# Designing a minibinder against the NADH dehydrogenase 24 kDa subunit

The target is a bacterial NADH dehydrogenase (ubiquinone) 24 kDa subunit, possibly just one domain of it. All structures and binding effects described here come from prediction, not from laboratory measurement.

Target sequence: MVLKVCVGSACHIKGSEQVIQILQKCIKESDMEDRITLKASFCLGNCTEAVSVTVDDGEEVFSLSPQNTAEFFKNIMKKVI

Starting binder, 71 residues: GPHPKISLEKLKKIIEKAFKDDEKAIKLLARVLGISEEFATLLYEAYKEMEPDEFAEYLYNNYPDKVDKLQ

Modelled complex:
Amino acid sequence: MVLKVCVGSACHIKGSEQVIQILQKCIKESDMEDRITLKASFCLGNCTEAVSVTVDDGEEVFSLSPQNTAEFFKNIMKKVI
Amino acid sequence: GPHPKISLEKLKKIIEKAFKDDEKAIKLLARVLGISEEFATLLYEAYKEMEPDEFAEYLYNNYPDKVDKLQ
């Protein structure tokens, strides 16, 4: 599974770093480092109010903040298992 | 915010010269942009997977107040 996090704007970049830190922590704590790869992308083609994230280059674009990233991770774990 | 004094073309050349050693490039990005080394690693890896000119444009547009420090 590949999680791509958008880093394309100054506002998103500040939020992108926090979202990435939370995702890295979640991956380590769930022992999923061999199954989940985190990548940055400069353009996902979509503007959201928060940090844009895609899963496996899917059509759905998630809007993540530091507040909802852990809940997002719990939901994607259902798809890996 | 302030416009860069450096031109985009000069920035492209500086990146080509500065980004020859992976570890040094990551540390330079972290220091200049004011970001963590962990985040700078992800940006640098994205740079290596993309066209080099696109990364220069990214820095120019998103960090206009900081790109002059790369000189």
């Amino acid at each position: 599974m590949v999680l791509k996090v958008c880093v394309g704007s100054a506002c998103h970049i500040k939020g992108s770093e926090q979202v990435i830190q939370i995702l890295q922590k979640c991956i380590k704590e769930s022992d999923m480092e061999d199954r989940i790869t985190l990548k940055a992308s400069f353009c996902l083609g979509n503007c959201t109010e928060a940090v844009s994230v895609t899963v496996d280059d899917g059509e759905e674009v998630f809007s993540l903040s530091p507040q909802n990233t852990a809940e997002f991770f719990k939901n994607i774990m259902k798809k890996v298992i | 915010g302030p416009h860069p004094k450096i031109s985009l073309e000069k920035l492209k050349k500086i990146i080509e010269k500065a980004f020859k050693d992976d570890e040094k490039a990551i540390k330079l990005l972290a220091r200049v942009l004011g970001i963590s080394e962990e985040f700078a690693t992800l940006l640098y890896e994205a740079y290596k997977e993309m066209e080099p000119d696109e990364f220069a444009e990214y820095l120019y547009n998103n960090y206009p107040d900081k790109v002059d420090k790369l000189q």

The site on the target spans helical residues (Ser9, His12, Ser16, Glu17, Ile20, Gln24), a strand (Leu38 to Ser41) and loops (Val7, Gly8, Phe42, Cys43). The binder meets it mainly with helices 3 and 4. Each variant carries binder substitutions and is compared with the baseline, the best design up to that point.

## The faces of helices 3 and 4

Consider p.Glu54Lys with p.Tyr58Val, both in helix 4. Glu54 has no steady contact, while Tyr58 hydrogen-bonds to the target's Val7 backbone and rests against its Val7, Gly8, Ile13 and Phe42. Predicted binding stays about level, so neither is kept. Lys54 finds no steady partner, and Val58 touches only target Phe42. The pose shifts, bringing binder Leu33 and Ile35 onto target Ile13, which may offset the losses.

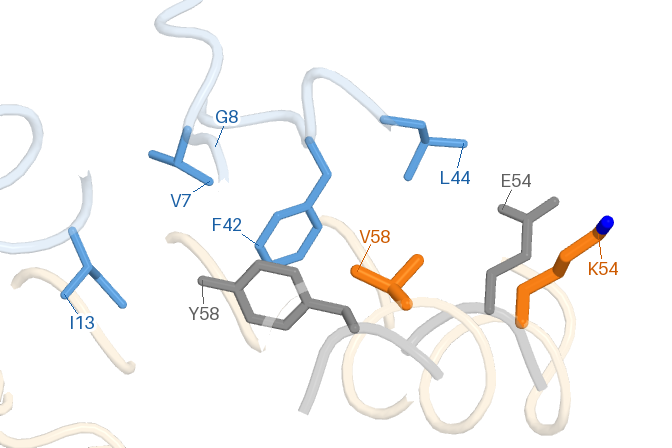
Substitutions p.Tyr58Val and p.Glu54Lys near target Val7, Gly8, Ile13 and Phe42, with old side chains gray, new ones orange and target residues blue. The close-ups each come from a single predicted structure, whose polar contacts are dashed; the discussion ignores those that don't recur across predictions.

Next is p.Glu38Arg in helix 3, where the glutamate only grazes target Gln24. It makes little difference to modelled binding and is set aside. Arginine does lie against Gln24, but this peripheral contact seems worth little.

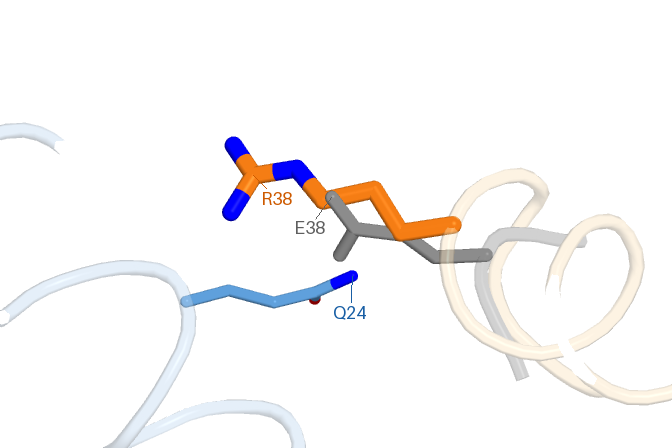
Substitution p.Glu38Arg beside target Gln24.

The pair p.Leu43Ser and p.Tyr58Met replaces two residues that both contact target Val7 and Phe42. Next to the baseline, this variant is predicted to bind worse and is dropped. It has no reliable pose. Lost hydrophobic cover is a plausible cause, though the two effects cannot be separated.

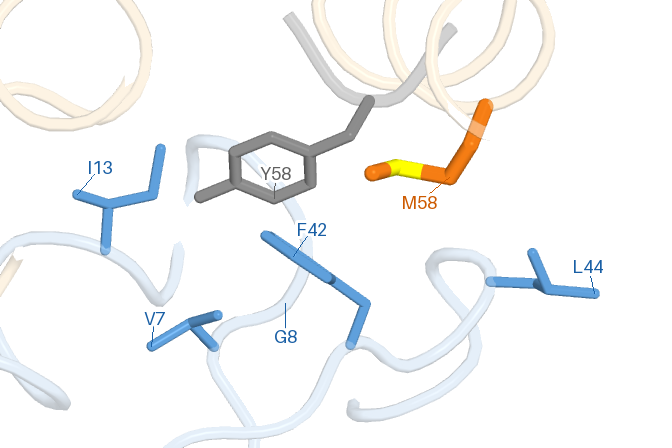
Substitution p.Tyr58Met with target Val7, Gly8, Ile13 and Phe42.

Another variant combines p.Glu38Arg with p.Asn62Ser. In helix 4, Asn62 hydrogen-bonds to the backbone of target Gly8, Ser9 and Ala10. Per the model, affinity probably changes little, and the baseline stands. Arg38 merely brushes target Gln24, as Ser62 does target Ser9, so this pose apparently tolerates losing the asparagine's bonds.

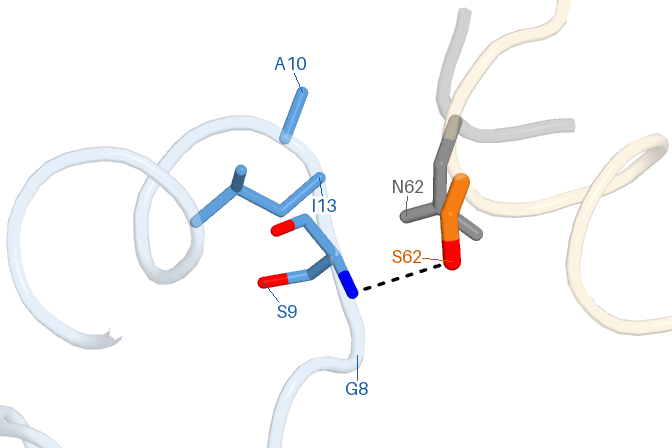
Substitution p.Asn62Ser with target Gly8, Ser9, Ala10 and Ile13.

Consider p.Phe39Tyr with p.Glu54Lys. Phe39, in helix 3, lies on target Val7, Glu17 and Ile20, while Glu54 has no regular partner. The pair improves predicted binding and becomes the baseline. Tyr39 keeps the same neighbours and Lys54 makes no steady contact. Binder Leu42 now reaches target Leu38, and Asn62 hydrogen-bonds to target Ser9 and trades target Ile13 for His12. Better seating may explain the gain, but neither substitution can be credited alone.

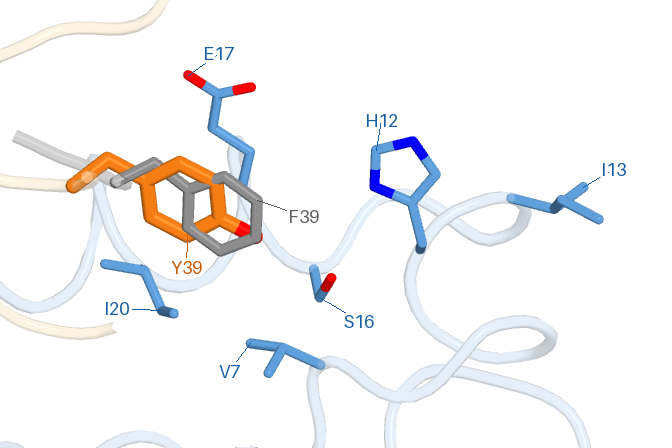
Substitution p.Phe39Tyr with target Val7, Glu17 and Ile20.

Now take p.Leu42Phe with p.Lys54Tyr. Binder Leu42 sits against target Ile20 and Leu38, and Lys54 has no stable contact. The pair hurts predicted binding and is discarded. No dependable pose emerges. Phenylalanine may be too bulky for the leucine's space, although the tyrosine could also be responsible.

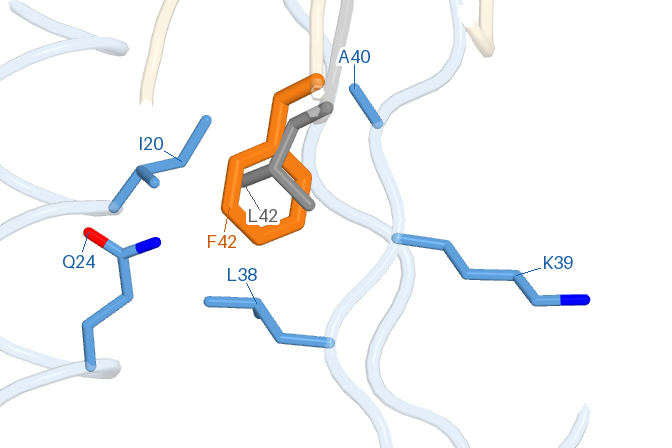
Substitution p.Leu42Phe with target Ile20, Leu38 and Ala40.

## Around target Phe42

Substitution p.Met50Glu alters a helix 3 residue that leans on target Phe42. Against the baseline, the variant is computed to bind better, and it is carried forward. Glu50 hydrogen-bonds to the target's Ser41 and Phe42 backbone and touches its Cys43, as does binder Lys54. The carboxylate probably satisfies polar groups that methionine could not. Meanwhile, Tyr58 loses its bond to the target's Val7 backbone.

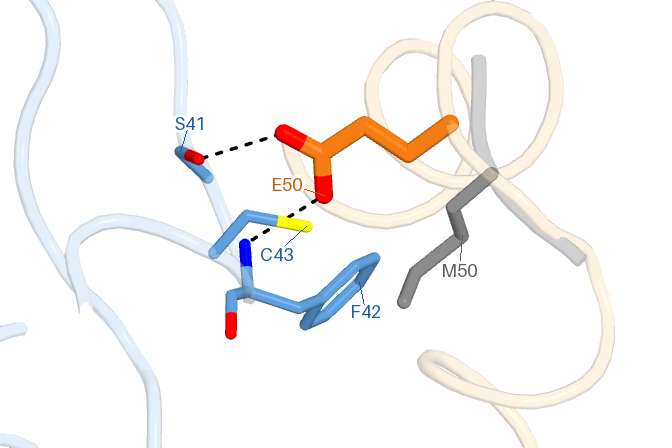
Substitution p.Met50Glu with target Ser41, Phe42 and Cys43.

Substitution p.Tyr58Val returns alone, with the tyrosine now only resting on target Val7 and Phe42. Per the model, it probably boosts affinity, and it joins the baseline. Val58 retains the Phe42 contact, and binder Asn62 gains a backbone hydrogen bond with target His12. Unlike in the first variant, the tyrosine has no hydrogen bond to give up, so removing its bulk may simply let helix 4 settle.

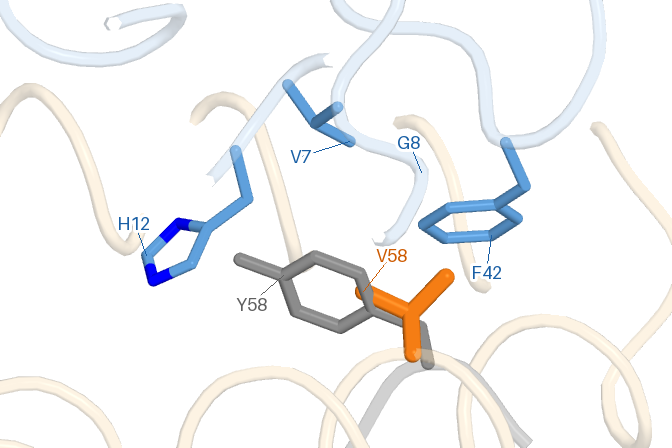
Substitution p.Tyr58Val with target Val7, His12 and Phe42.

## Facing target Val7, His12 and Glu17

Consider p.Ile35Lys, at a loop residue that scarcely reaches target Glu17. It tends to leave predicted binding alone and is not adopted. Lys35 forms a salt bridge with Glu17, but binder Tyr39 loses target Val7, and the two changes may cancel.

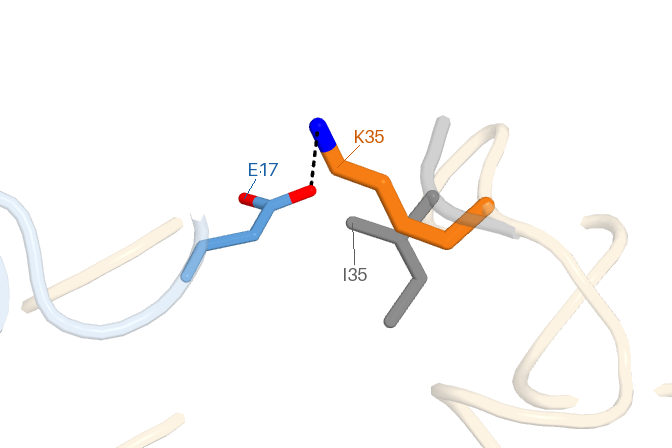
Substitution p.Ile35Lys beside target Glu17.

Next comes p.Leu43His, where the leucine covers target Val7. It badly hurts modelled binding and is rejected. The complex has no trustworthy pose. Together with the earlier serine variant, this suggests that polar side chains suit this hydrophobic spot poorly.

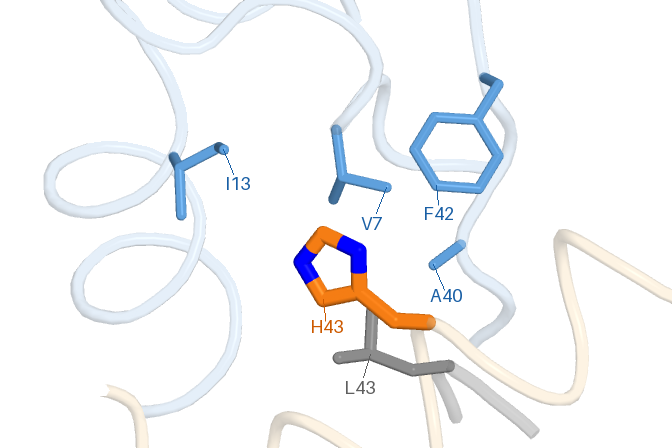
Substitution p.Leu43His with target Val7, Ala40 and Phe42.

Substitution p.Asn62Leu removes an asparagine that now hydrogen-bonds to the target's Ser9 and Val7 backbone, and has a backbone bond with its His12. Relative to the baseline, predicted binding is worse, so asparagine stays. Leucine touches Ser9 and His12 without hydrogen bonds, while binder Tyr39 loses target Val7 and Tyr63 loses target His12. In this pose, a small polar group seems more useful than a similarly sized nonpolar one.

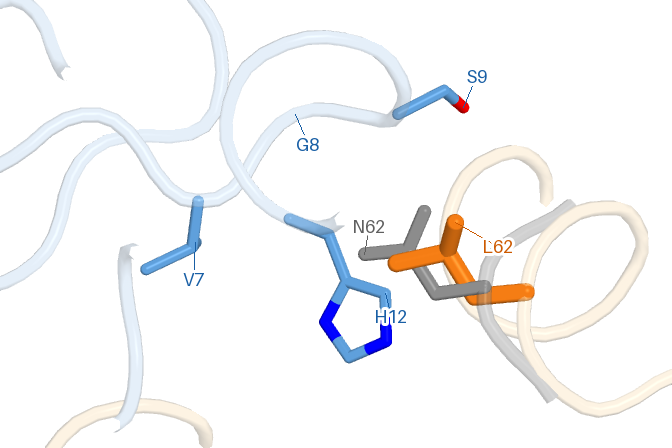
Substitution p.Asn62Leu with target Val7, Ser9 and His12.

Substitution p.Asn62Val replaces the same hydrogen-bonding residue. Per the model, it probably lowers affinity sharply, and it is dropped. Val62 ends up against target Ile13 and Lys14, with a backbone bond to the latter. Binder Leu42 loses target Leu38, and Glu50 loses its packing on target Ser41 and its bond to target Phe42. Such distant losses suggest that Asn62 helps hold the whole binder in register.

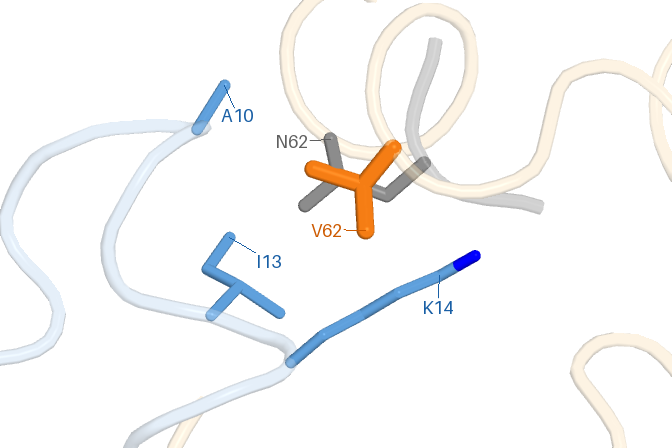
Substitution p.Asn62Val with target Ala10, Ile13 and Lys14, the old binder overlaid on the new pose.

Consider p.Tyr39Lys, which removes the ring spanning target Val7, Glu17 and Ile20. It greatly worsens predicted binding and is not kept. The lysine forms a salt bridge with Glu17 but leaves Val7 and Ile20. A charge pair apparently cannot replace the cover that phenylalanine or tyrosine provides.

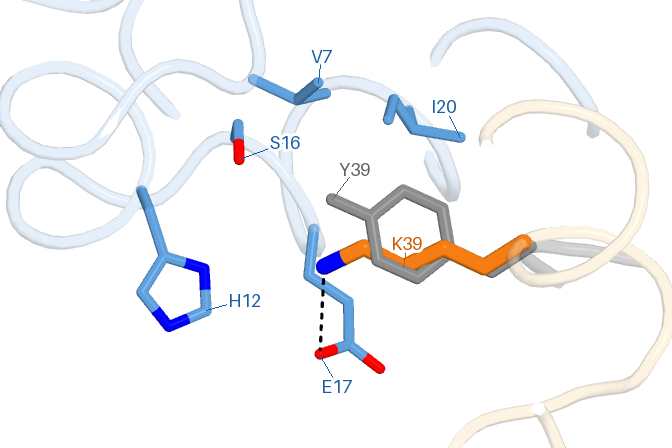
Substitution p.Tyr39Lys with target Val7, Glu17 and Ile20.

Now take p.Glu38Ala with p.Asn62Glu, changing the light contact with target Gln24 and the hydrogen bonds around target Ser9. The pair does heavy damage to computed binding and is discarded. Ala38 still skims Gln24, and Glu62 touches target Ser9 and His12 without hydrogen bonds. Position 62 is the likelier cause, since glutamate is longer and lacks asparagine's amide donor, but this variant does not isolate it.

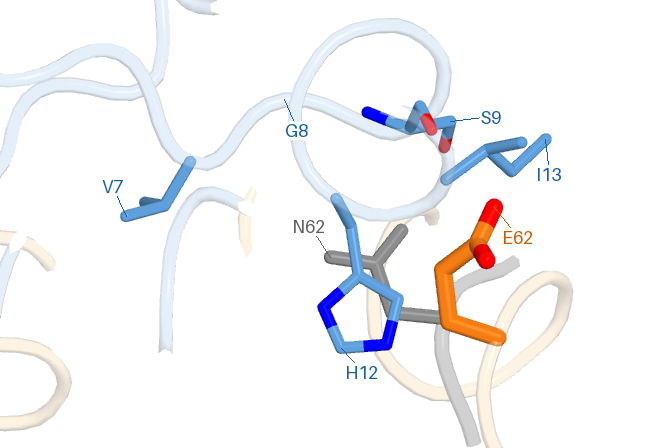
Substitution p.Asn62Glu with target Val7, Ser9 and His12.

## Helix 3 and its flanking loops

Substitution p.Glu51Gly lies in the loop after helix 3, where the glutamate hardly touches target Phe42. Next to the baseline, the variant is predicted to bind better, and it takes over. Glycine makes no more contact, but binder Tyr47 now rests on target Phe42. The effect is probably indirect, perhaps through a more flexible turn.

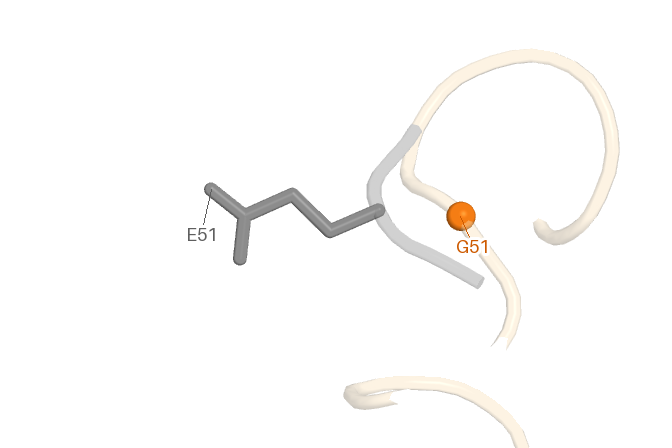
Substitution p.Glu51Gly, with no target residue near enough to be drawn.

Substitution p.Ile35Lys is tried on this baseline, where the isoleucine still just brushes target Glu17. Per the model, affinity is about the same, so isoleucine remains. The salt bridge forms again, but binder Tyr39 and Leu43 both lose target Val7, which may cancel any benefit.

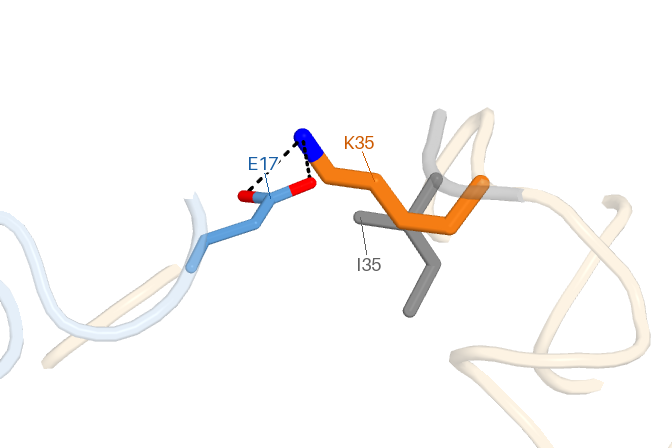
Substitution p.Ile35Lys next to target Glu17.

Consider p.Glu38His, at the marginal contact with target Gln24. It leaves predicted binding roughly unchanged and is not retained. Histidine lies against Gln24 and hydrogen-bonds to it, but at this edge the bond may only replace one with water.

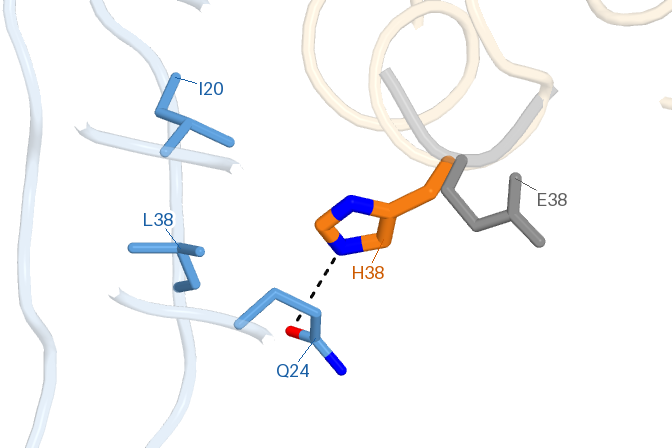
Substitution p.Glu38His with target Ile20, Gln24 and Leu38.

Next is p.Ala46Val in helix 3, where alanine fits against target Ala40 and Phe42. It severely hurts modelled binding and is rejected. Valine keeps only Ala40, binder Tyr47 loses target Phe42, and Glu50 loses target Ser41. The branched side chain probably wedges the helix away from the strand.

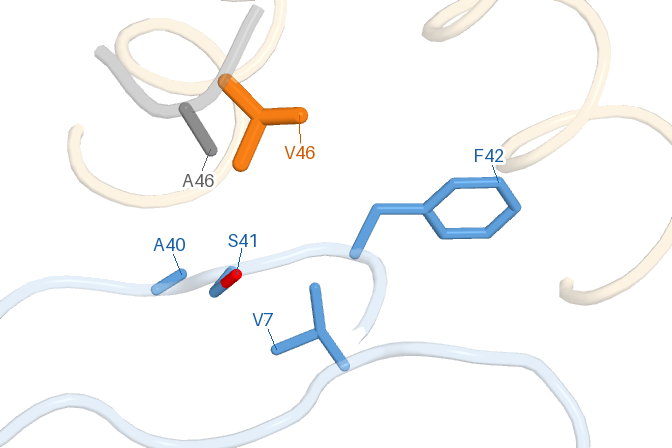
Substitution p.Ala46Val with target Ala40, Ser41 and Phe42.

Substitution p.Glu38Asp shortens the side chain that skims target Gln24. Compared with the baseline, the variant is expected to bind about equally well, and it is not adopted. Aspartate makes similarly faint contact, consistent with a permissive position.

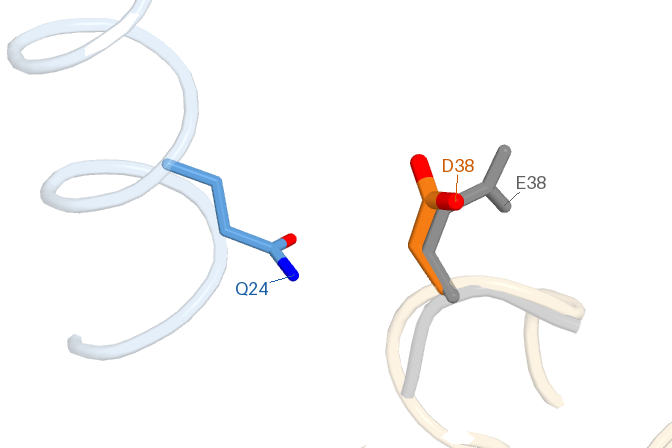
Substitution p.Glu38Asp beside target Gln24.

## The whole interface

The best design carries p.Phe39Tyr, p.Met50Glu, p.Glu51Gly, p.Glu54Lys and p.Tyr58Val. It is predicted to bind far better than the starting binder, with a confidently modelled interface.

Final sequence: GPHPKISLEKLKKIIEKAFKDDEKAIKLLARVLGISEEYATLLYEAYKEEGPDKFAEVLYNNYPDKVDKLQ

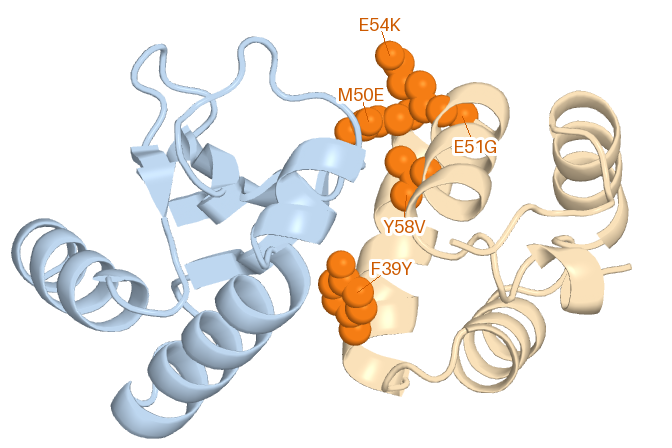
The final complex, with the target pale blue, the binder pale orange and side chains that differ from the start shown as orange spheres.

## What the target wants

The predictions favor a hydrophobic face on binder helix 3: an aromatic ring at 39 over target Val7 and Ile20, leucine at 42 against target Ile20 and Leu38, leucine at 43 on target Val7, and a small alanine at 46 against target Ala40. Binder Ala46, Tyr47, Lys54, Phe55 and Val58 surround target Phe42, and glycine is preferred in the nearby turn at 51.

Polar contacts flank this core. The predictions favor binder Glu50 for the target's Ser41 and Phe42 backbone, and binder Asn62 for the target's Val7 backbone and His12. Binder Glu49 also pairs with target Lys39, though its contribution is untested.

The predictions disfavor lysine at binder position 39, polar residues at 43, extra bulk at 46 and possibly 42, and leucine, valine or probably glutamate at 62. Added polar contacts from binder positions 35 and 38 bring no clear predicted gain, and seem a poor reason to disturb the core.